# Mutating a nanobody against an HPA2-related acetyltransferase

A tryptophan on one of the target's strands sits at the heart of this site, touched by both CDR1 and CDR3 of the starting nanobody, while CDR2 reaches onto a nearby helix. The target is annotated as histone acetyltransferase HPA2 and related acetyltransferase, and the sequence may be one domain of it. Every structure and binding outcome here is computed, not measured.

Target: MSTYYFVAASERFLTHTDRLEEVFQERLYNYSRAGKPIDFWLVKNPKFLQLDTFQLMISAIPSPTASIISTDEKFIEFLKLRLEFVVKGTFESKNSNSHAILTSIE

Starting binder: EVQLVESGGGLVQPGGSLRLSCTASGMISDDDIMGWYRQAPGNQRELAATILNKRFKYYADSVKGRFTISRDKNTVYLQMNSLKPEDTAVYYCHLQPFDEGFEVGDYWGQGTQVTVSS

A model of the two together, with the target as the first chain:
């Protein structure tokens, strides 16, 4: 099992903020220099947000939603602080064809 | 299960241009990461360009301004202009999928040789 950390907001907000472009460029530059595999994704309309445990959290987010997802908790914490109008949470993956499991919401 | 088929490499003179393409066989998502890595003899494989979610583009400093990455559905392209001898390398297509709730590996093409020589 792997734990995934995420921030979520409307797709429009995430795709129209220069802050995200700046963060991605800086992060990818550092990863490239270190030879580190990319460990984050931008996912439109993520299925894990449809879980009941997330419904109240996302009810105030305009549709369609999008999420930045990573295995790096510190990166997601940084994103939460850097981006003003995002929500943060976690979910766990399974080793097989299993559903994601919510572990926390903040 | 996903196979990556590359084309477009070859021999070109300095200042010339090449366009690489790579098509993924099988089901991939717009959310998957696609890109190009390159490896010159005696060097480690390095990221040349990548595109996230069909829109966020990153280029290594050594190619910025000369290379352009783009993606249309299952195919990623690398337009290489103003080629220099130091661009000589094997270029590898890379696919890094994200499948919600599952761990998936990444995929590599077989590589295509680009040679820039007088």
């Amino acid at each position: 099992m792997s734990t995934y950390y995420f921030v979520a907001a409307s797709e429009r907000f995430l795709t129209h903020t220069d802050r995200l472009e700046e963060v991605f460029q800086e992060r990818l530059y550092n990863y490239s220099r270190a030879g580190k595999p990319i460990d984050f994704w931008l996912v439109k309309n993520p299925k894990f947000l449809q879980l009941d445990t997330f419904q109240l959290m996302i009810s105030a987010i305009p549709s369609p939603t999008a999420s930045i997802i990573s295995t790096d908790e510190k990166f997601i914490e940084f994103l939460k602080l850097r981006l003003e109008f995002v929500v943060k949470g976690t979910f766990e993956s399974k080793n097989s064809n299993s559903h994601a499991i919510l572990t926390s919401i903040e | 299960e996903v196979q990556l088929v590359e084309s477009g490499g070859g021999l070109v003179q300095p200042g010339g241009s090449l366009r690489l393409s790579c098509t993924a066989s099988g089901m991939i998502s717009d959310d998957d990461i696609m890109g190009w890595y390159r490896q010159a003899p005696g060097n480690q494989r390095e990221l040349a360009a990548t595109i996230l979610n069909k829109r966020f583009k990153y280029y290594a400093d050594s190619v910025k301004g000369r290379f352009t990455i783009s993606r249309d559905k299952n195919t990623v392209y690398l337009q290489m202009n103003s080629l220099k001898p130091e661009d000589t390398a094997v270029y590898y297509c890379h696919l890094q999928p994200f499948d919600e709730g599952f761990e998936v590996g990444d995929y590599w093409g077989q590589g295509t040789q680009v040679t820039v020589s007088s």

Numbering is sequential along each chain and follows no antibody scheme. All mutations are in the binder.

## 1. T50V, F56L, F102Y

In CDR2, T50 grazes target I38 and F56 lies against target L20, E21, F24 and L42. In CDR3, F102 touches target S96 and S98. The variant is predicted to lose much of its affinity. No reliable pose emerges; my guess is that leucine underfills the hydrophobic patch beneath position 56.

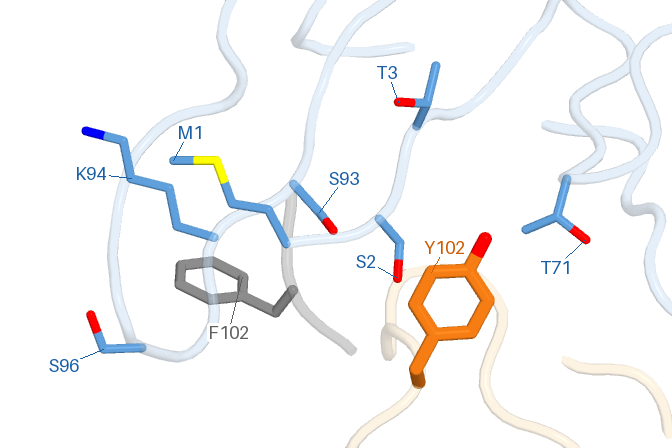
F102Y laid onto the earlier pose near target S93, K94 and S96, with the old side chain gray, the new one orange and target residues blue. The close-ups each come from a single predicted structure, whose polar contacts are dashed; the text goes by what most predictions agree on, which may be fewer bonds.

## 2. Q96N

CDR3's Q96 touches and hydrogen-bonds to target I38 and W41. Here's my read on Q96N: probably a gain in predicted affinity. Asparagine keeps both bonds but stops packing against I38, so the shorter amide may simply fit more comfortably. This becomes the baseline, the design to beat.

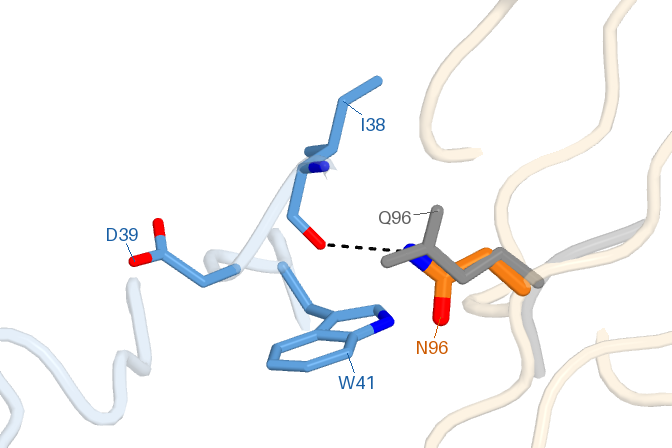
Q96N beside target I38, D39 and W41.

## 3. D31Q, K57L, E103L

CDR1's D31 touches target V43 and bonds to K44's backbone. CDR2's K57 bonds through its backbone to target Q25, and CDR3's E103 bonds to target S2, with backbone links to K94 and S96. This trio is likely a large setback. The complex cannot be modelled convincingly, so contacts don't identify a culprit.

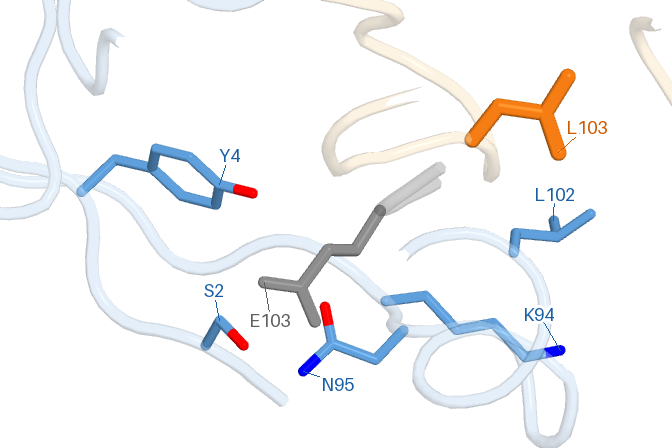
E103L near target S2, Y4, K94 and N95.

## 4. D31N, I33N

In CDR1, D31 meets target V43 and K44, while I33 leans on target I38 and W41. The variant is predicted to bind more avidly than the baseline. N31 keeps the old contacts, N33 trades packing for a bond to target F40's backbone, and binder P97 gains a backbone bond to target W41. A polar partner may suit this strand better, though neither mutation is isolated. Both carry forward.

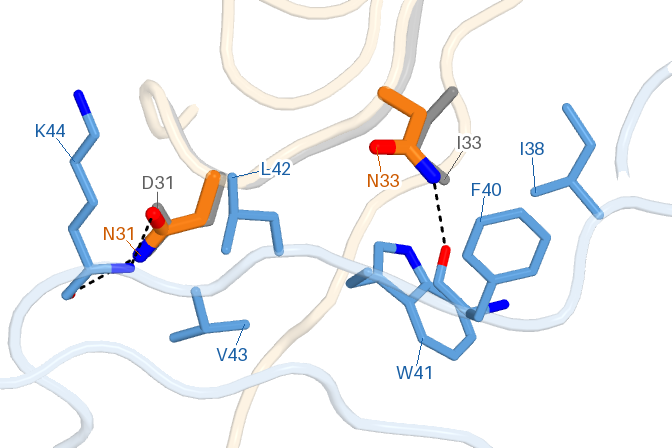
D31N and I33N along target F40, W41, V43 and K44.

## 5. N31H, F56W, F102Y

N31 meets target V43 and K44, F56 covers target L20, E21, F24 and L42, and F102 touches target S96. With these mutations, modelled binding should strengthen. W56 covers the same patch, reaches target T15 and hydrogen-bonds to E21. H31 drops the K44 bond, and Y102 moves to target N95. The indole's larger face and NH donor are a plausible explanation, but the gain belongs to the trio, which joins the baseline.

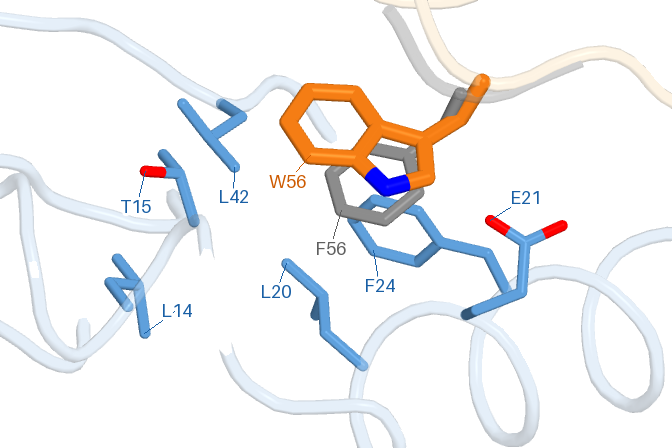
F56W among target T15, L20, E21, F24 and L42.

## 6. R55T, W56R

CDR2's R55 touches target T15 and bonds to its backbone, while W56 fills the patch around target F24. This variant loses substantial affinity in the prediction. The pose shifts and T55 makes little contact. R56 forms a salt bridge with target E21 and bonds to nearby backbone, which apparently cannot make up for what both old side chains provide.

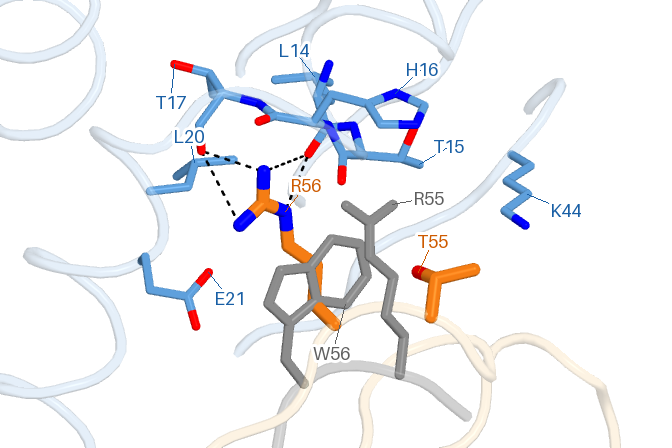
W56R and R55T near target T15, L20 and E21.

## 7. N33D, Y58R

N33 bonds to target F40's backbone, and CDR2's Y58 rests on target helix residues L28, Y29 and S32. My read: probably a large loss in predicted affinity. No dependable pose results. Aspartate lacks asparagine's side-chain donor and arginine lacks tyrosine's ring, and either could matter.

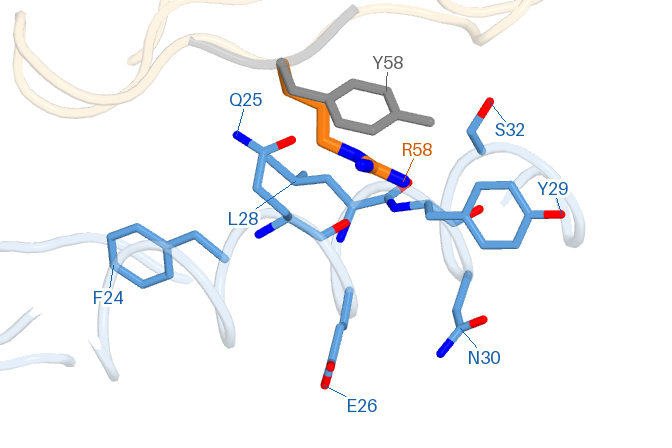
Y58R laid onto the earlier pose near target L28, Y29 and S32.

## 8. L52I, R55H, E103Y

CDR2's L52 nestles against target F24, L28 and F40, while R55 holds target T15 and E103 holds target S2. This set is likely a setback. I52 loses L28, H55 bonds to target K44 instead of T15, and Y103 leaves S2 for target Y4 and W41. The replacement contacts seem worth less than the originals.

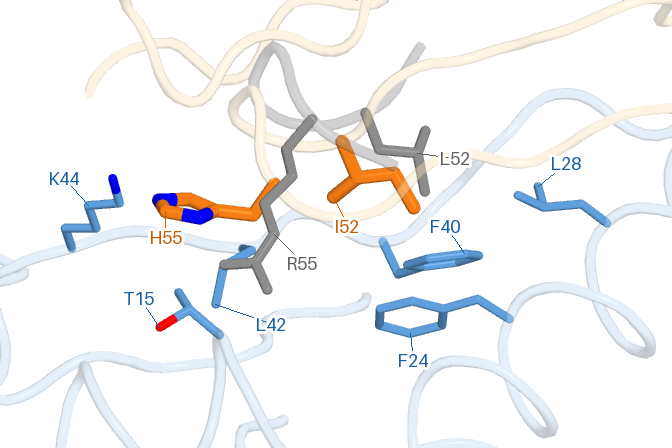
L52I and R55H with target T15, F24, L28, F40 and K44.

## 9. K57R

K57 bonds to target Q25 through its own backbone. The K57R variant is expected to bind about as well as the baseline. Arginine keeps that bond, which needs no side-chain atoms, and the positive charge. The baseline retains lysine.

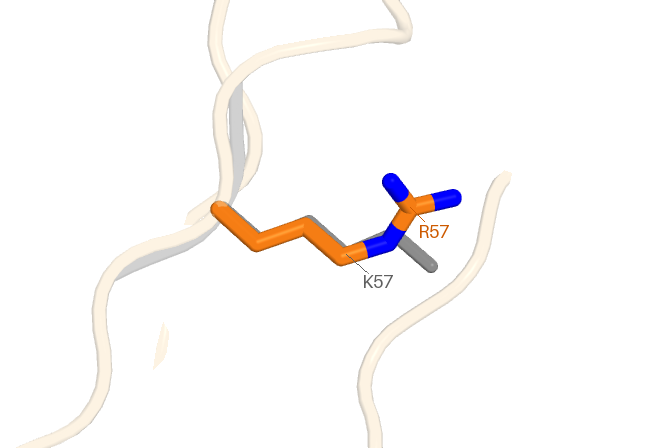
K57R, with no target residue close enough to draw.

## 10. R55H, Y58I, N96W

R55 holds target T15, Y58 lies on the target helix, and N96 bonds to target I38 and W41. Once these are mutated, modelled binding should weaken sharply. The pose shifts: H55 keeps T15, I58 slides toward target F24, and W96 only touches I38. I suspect the lost hydrogen bonds at 96 and the lost ring at 58.

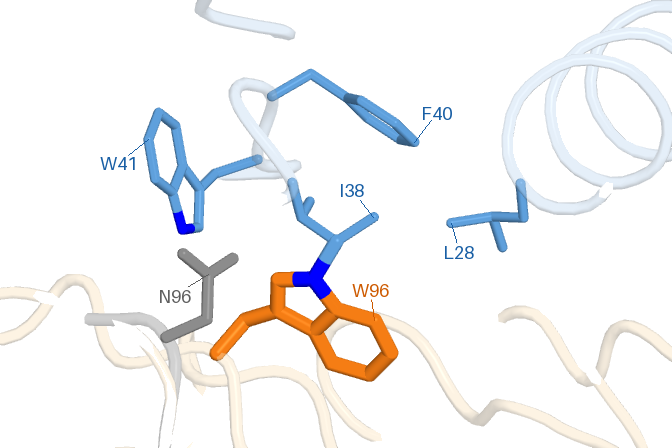
N96W near target I38, F40 and W41.

## 11. Y102S

Y102 touches N95 in a target loop. The Y102S variant keeps its predicted affinity. Serine instead makes a backbone bond to target S93, suggesting that the ring is dispensable. Tyrosine stays in the baseline.

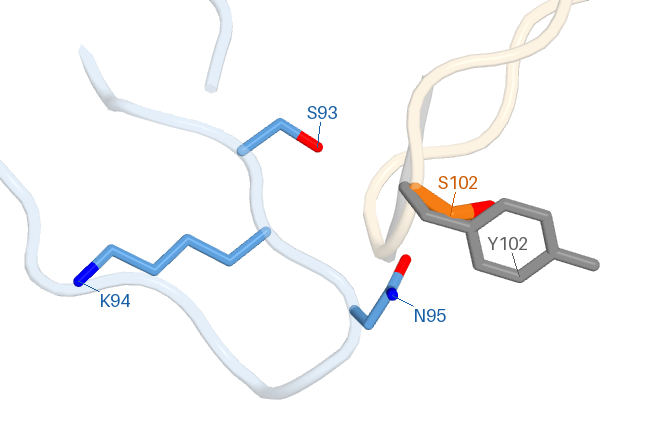
Y102S beside target S93, K94 and N95.

## 12. Y58L, Y102V

Y58 spans target L28, Y29 and S32, and Y102 meets target N95. My read on this pair: probably a steep fall in computed affinity. L58 keeps L28 but exchanges Y29 and S32 for target F24 and Q25, while V102 only skims the loop. Since 102 tolerates serine, Y58L is the likelier cause.

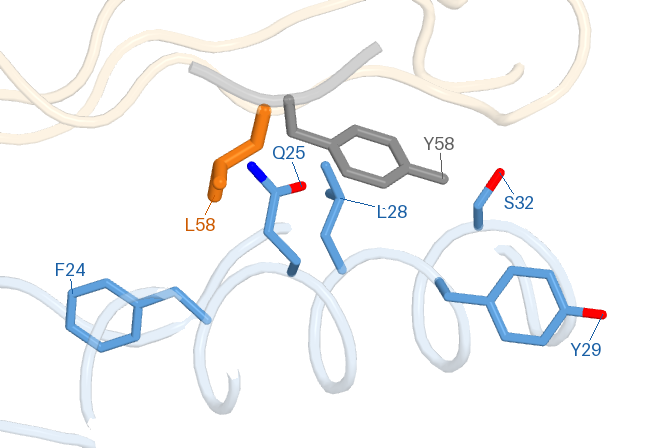
Y58L against target F24, Q25, L28, Y29 and S32.

## 13. W56S, N96Y, Y102D

W56 covers the patch around target F24, N96 bonds to target I38 and W41, and Y102 touches target N95. The combination is likely a major setback. There is no trustworthy pose, but serine probably leaves the patch bare, and tyrosine may crowd the space an amide suits.

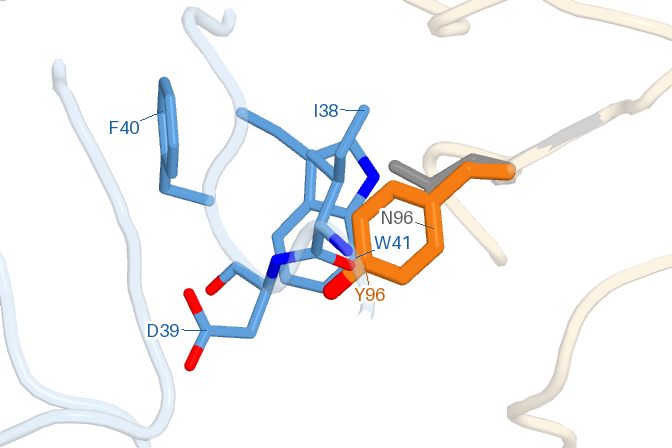
N96Y laid onto the earlier pose near target I38 and W41.

## 14. R55Y, N96R, G101S

R55 holds target T15, N96 engages target I38 and W41, and CDR3's G101 brushes target S93 and K94. The variant is predicted to bind far less avidly than the baseline. Y55 bonds to target E11 and K44, and S101's backbone to S93. However, R96 loses the side-chain bond to W41 and the pose shifts, perhaps because arginine is too long here.

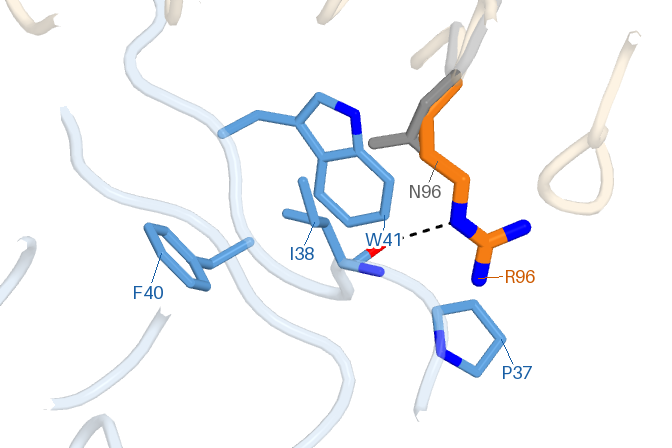
N96R near target P37, I38, F40 and W41.

## 15. Y58K, F98H

Y58 lies on the target helix, while CDR3's F98 sits among target Y4, W41, V43 and I69. With both replaced, predicted binding should weaken greatly. The model finds no convincing placement, plausibly because two largely hydrophobic surfaces now face more polar partners.

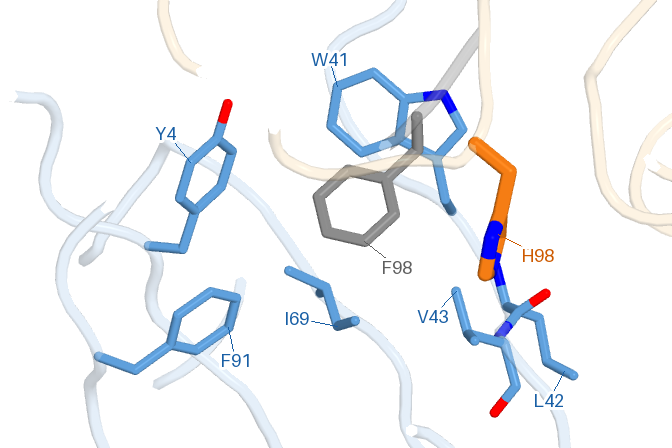
F98H laid onto the earlier pose among target Y4, W41, V43 and I69.

## 16. N53W, P97T

CDR2's N53 bonds to target L42's backbone, and the backbone of CDR3's P97 bonds to target W41. This variant loses much of its computed affinity. W53 touches target F24, F40, W41 and L42, but both hydrogen bonds disappear. Extra bulk seems a poor substitute for bonds to this strand.

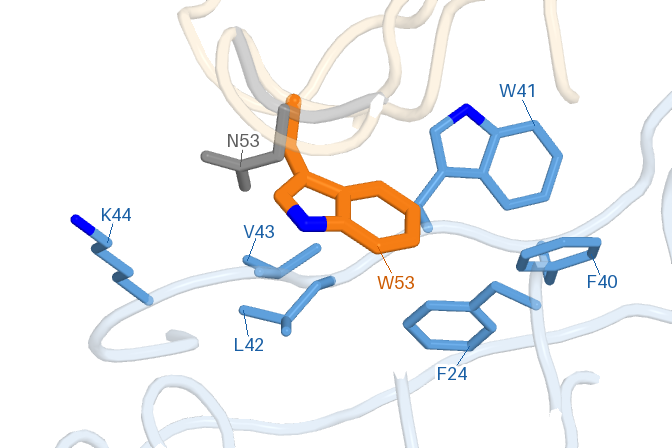
N53W against target F24, F40, W41 and L42.

## 17. H31F, E103N

H31 touches target V43, and E103 bonds to the side chain and backbone of target S2. Here's my read: probably a large drop in predicted affinity. F31 keeps V43 and adds target K44, whereas N103 scarcely reaches S2. Glutamate's length or charge may be needed, though H31F could contribute.

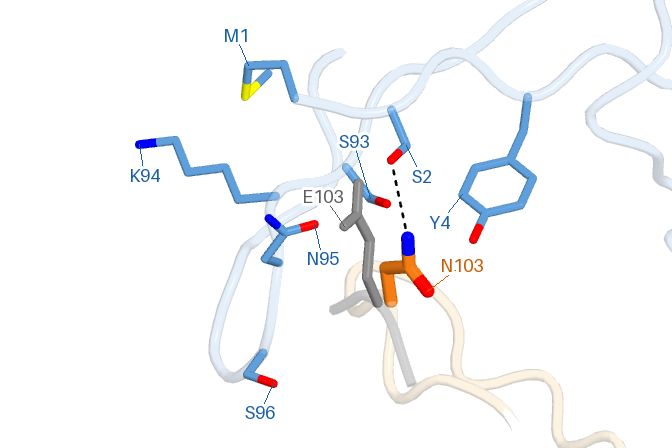
E103N near target S2, Y4, S93 and N95.

## 18. Y102H

Y102 rests on target N95. Y102H is likely a wash. Histidine only grazes target S93, again suggesting that this position contributes little. The baseline stands.

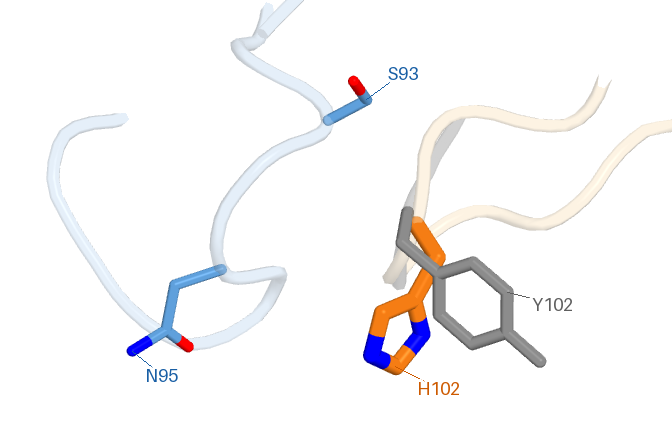
Y102H beside target S93 and N95.

## 19. R55H, E103Y

R55 holds target T15, and E103 holds target S2. The variant is expected to bind less avidly than the baseline. H55 preserves the T15 contacts while Y103 finds no stable partner, which points toward E103Y. Binder T50 and L52 also lose target L28. Evidently this pair can hurt without trial 8's L52I.

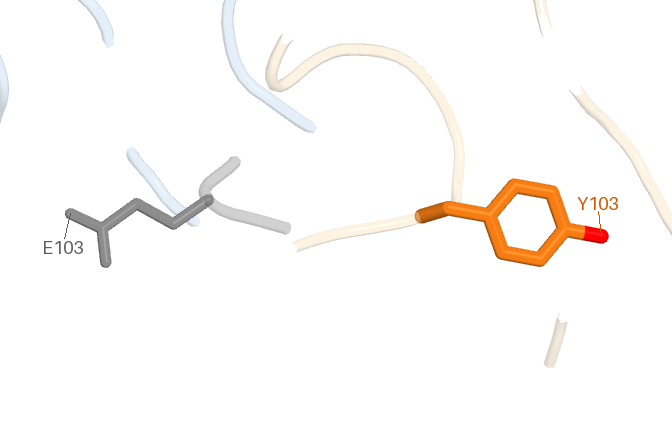
E103Y, with the old binder laid onto the new pose and no target residue close enough to draw.

## What this target wants

The best design is the one from trial 5, carrying D31H, I33N, F56W, Q96N and F102Y. It has a confidently modelled interface and is predicted to bind far better than the start.

Final binder: EVQLVESGGGLVQPGGSLRLSCTASGMISDHDNMGWYRQAPGNQRELAATILNKRWKYYADSVKGRFTISRDKNTVYLQMNSLKPEDTAVYYCHLNPFDEGYEVGDYWGQGTQVTVSS

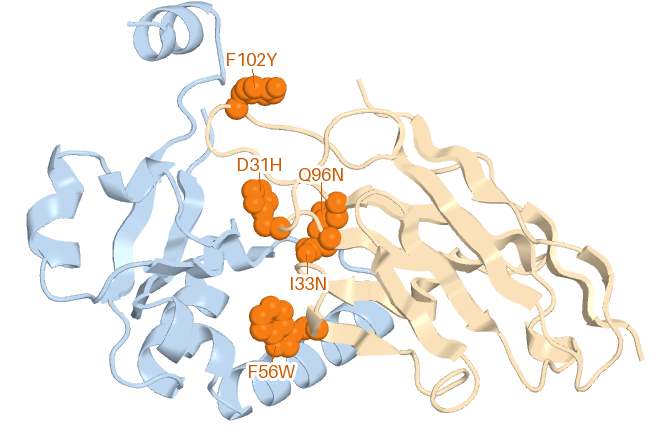
The final complex, with the target pale blue, the binder pale orange and side chains that differ from the start as orange spheres.

The predictions favor aromatic binder residues on the hydrophobic surfaces: W56 on target L20, F24 and L42, Y58 on the helix at target L28 and Y29, and F98 beside target Y4 and W41. Along target I38 to L42, they favor compact amides at binder positions 33, 53 and 96, supported by P97's backbone bond. Glutamate at 103 appears to suit target S2.

They disfavor bulky residues at 96, nonaromatic ones at 56 or 58, and replacing E103, although those changes all come bundled with others, and only Q96N is an isolated gain. Binder position 57 accepts arginine and 102 accepts serine or histidine, so these look like the safest places to vary.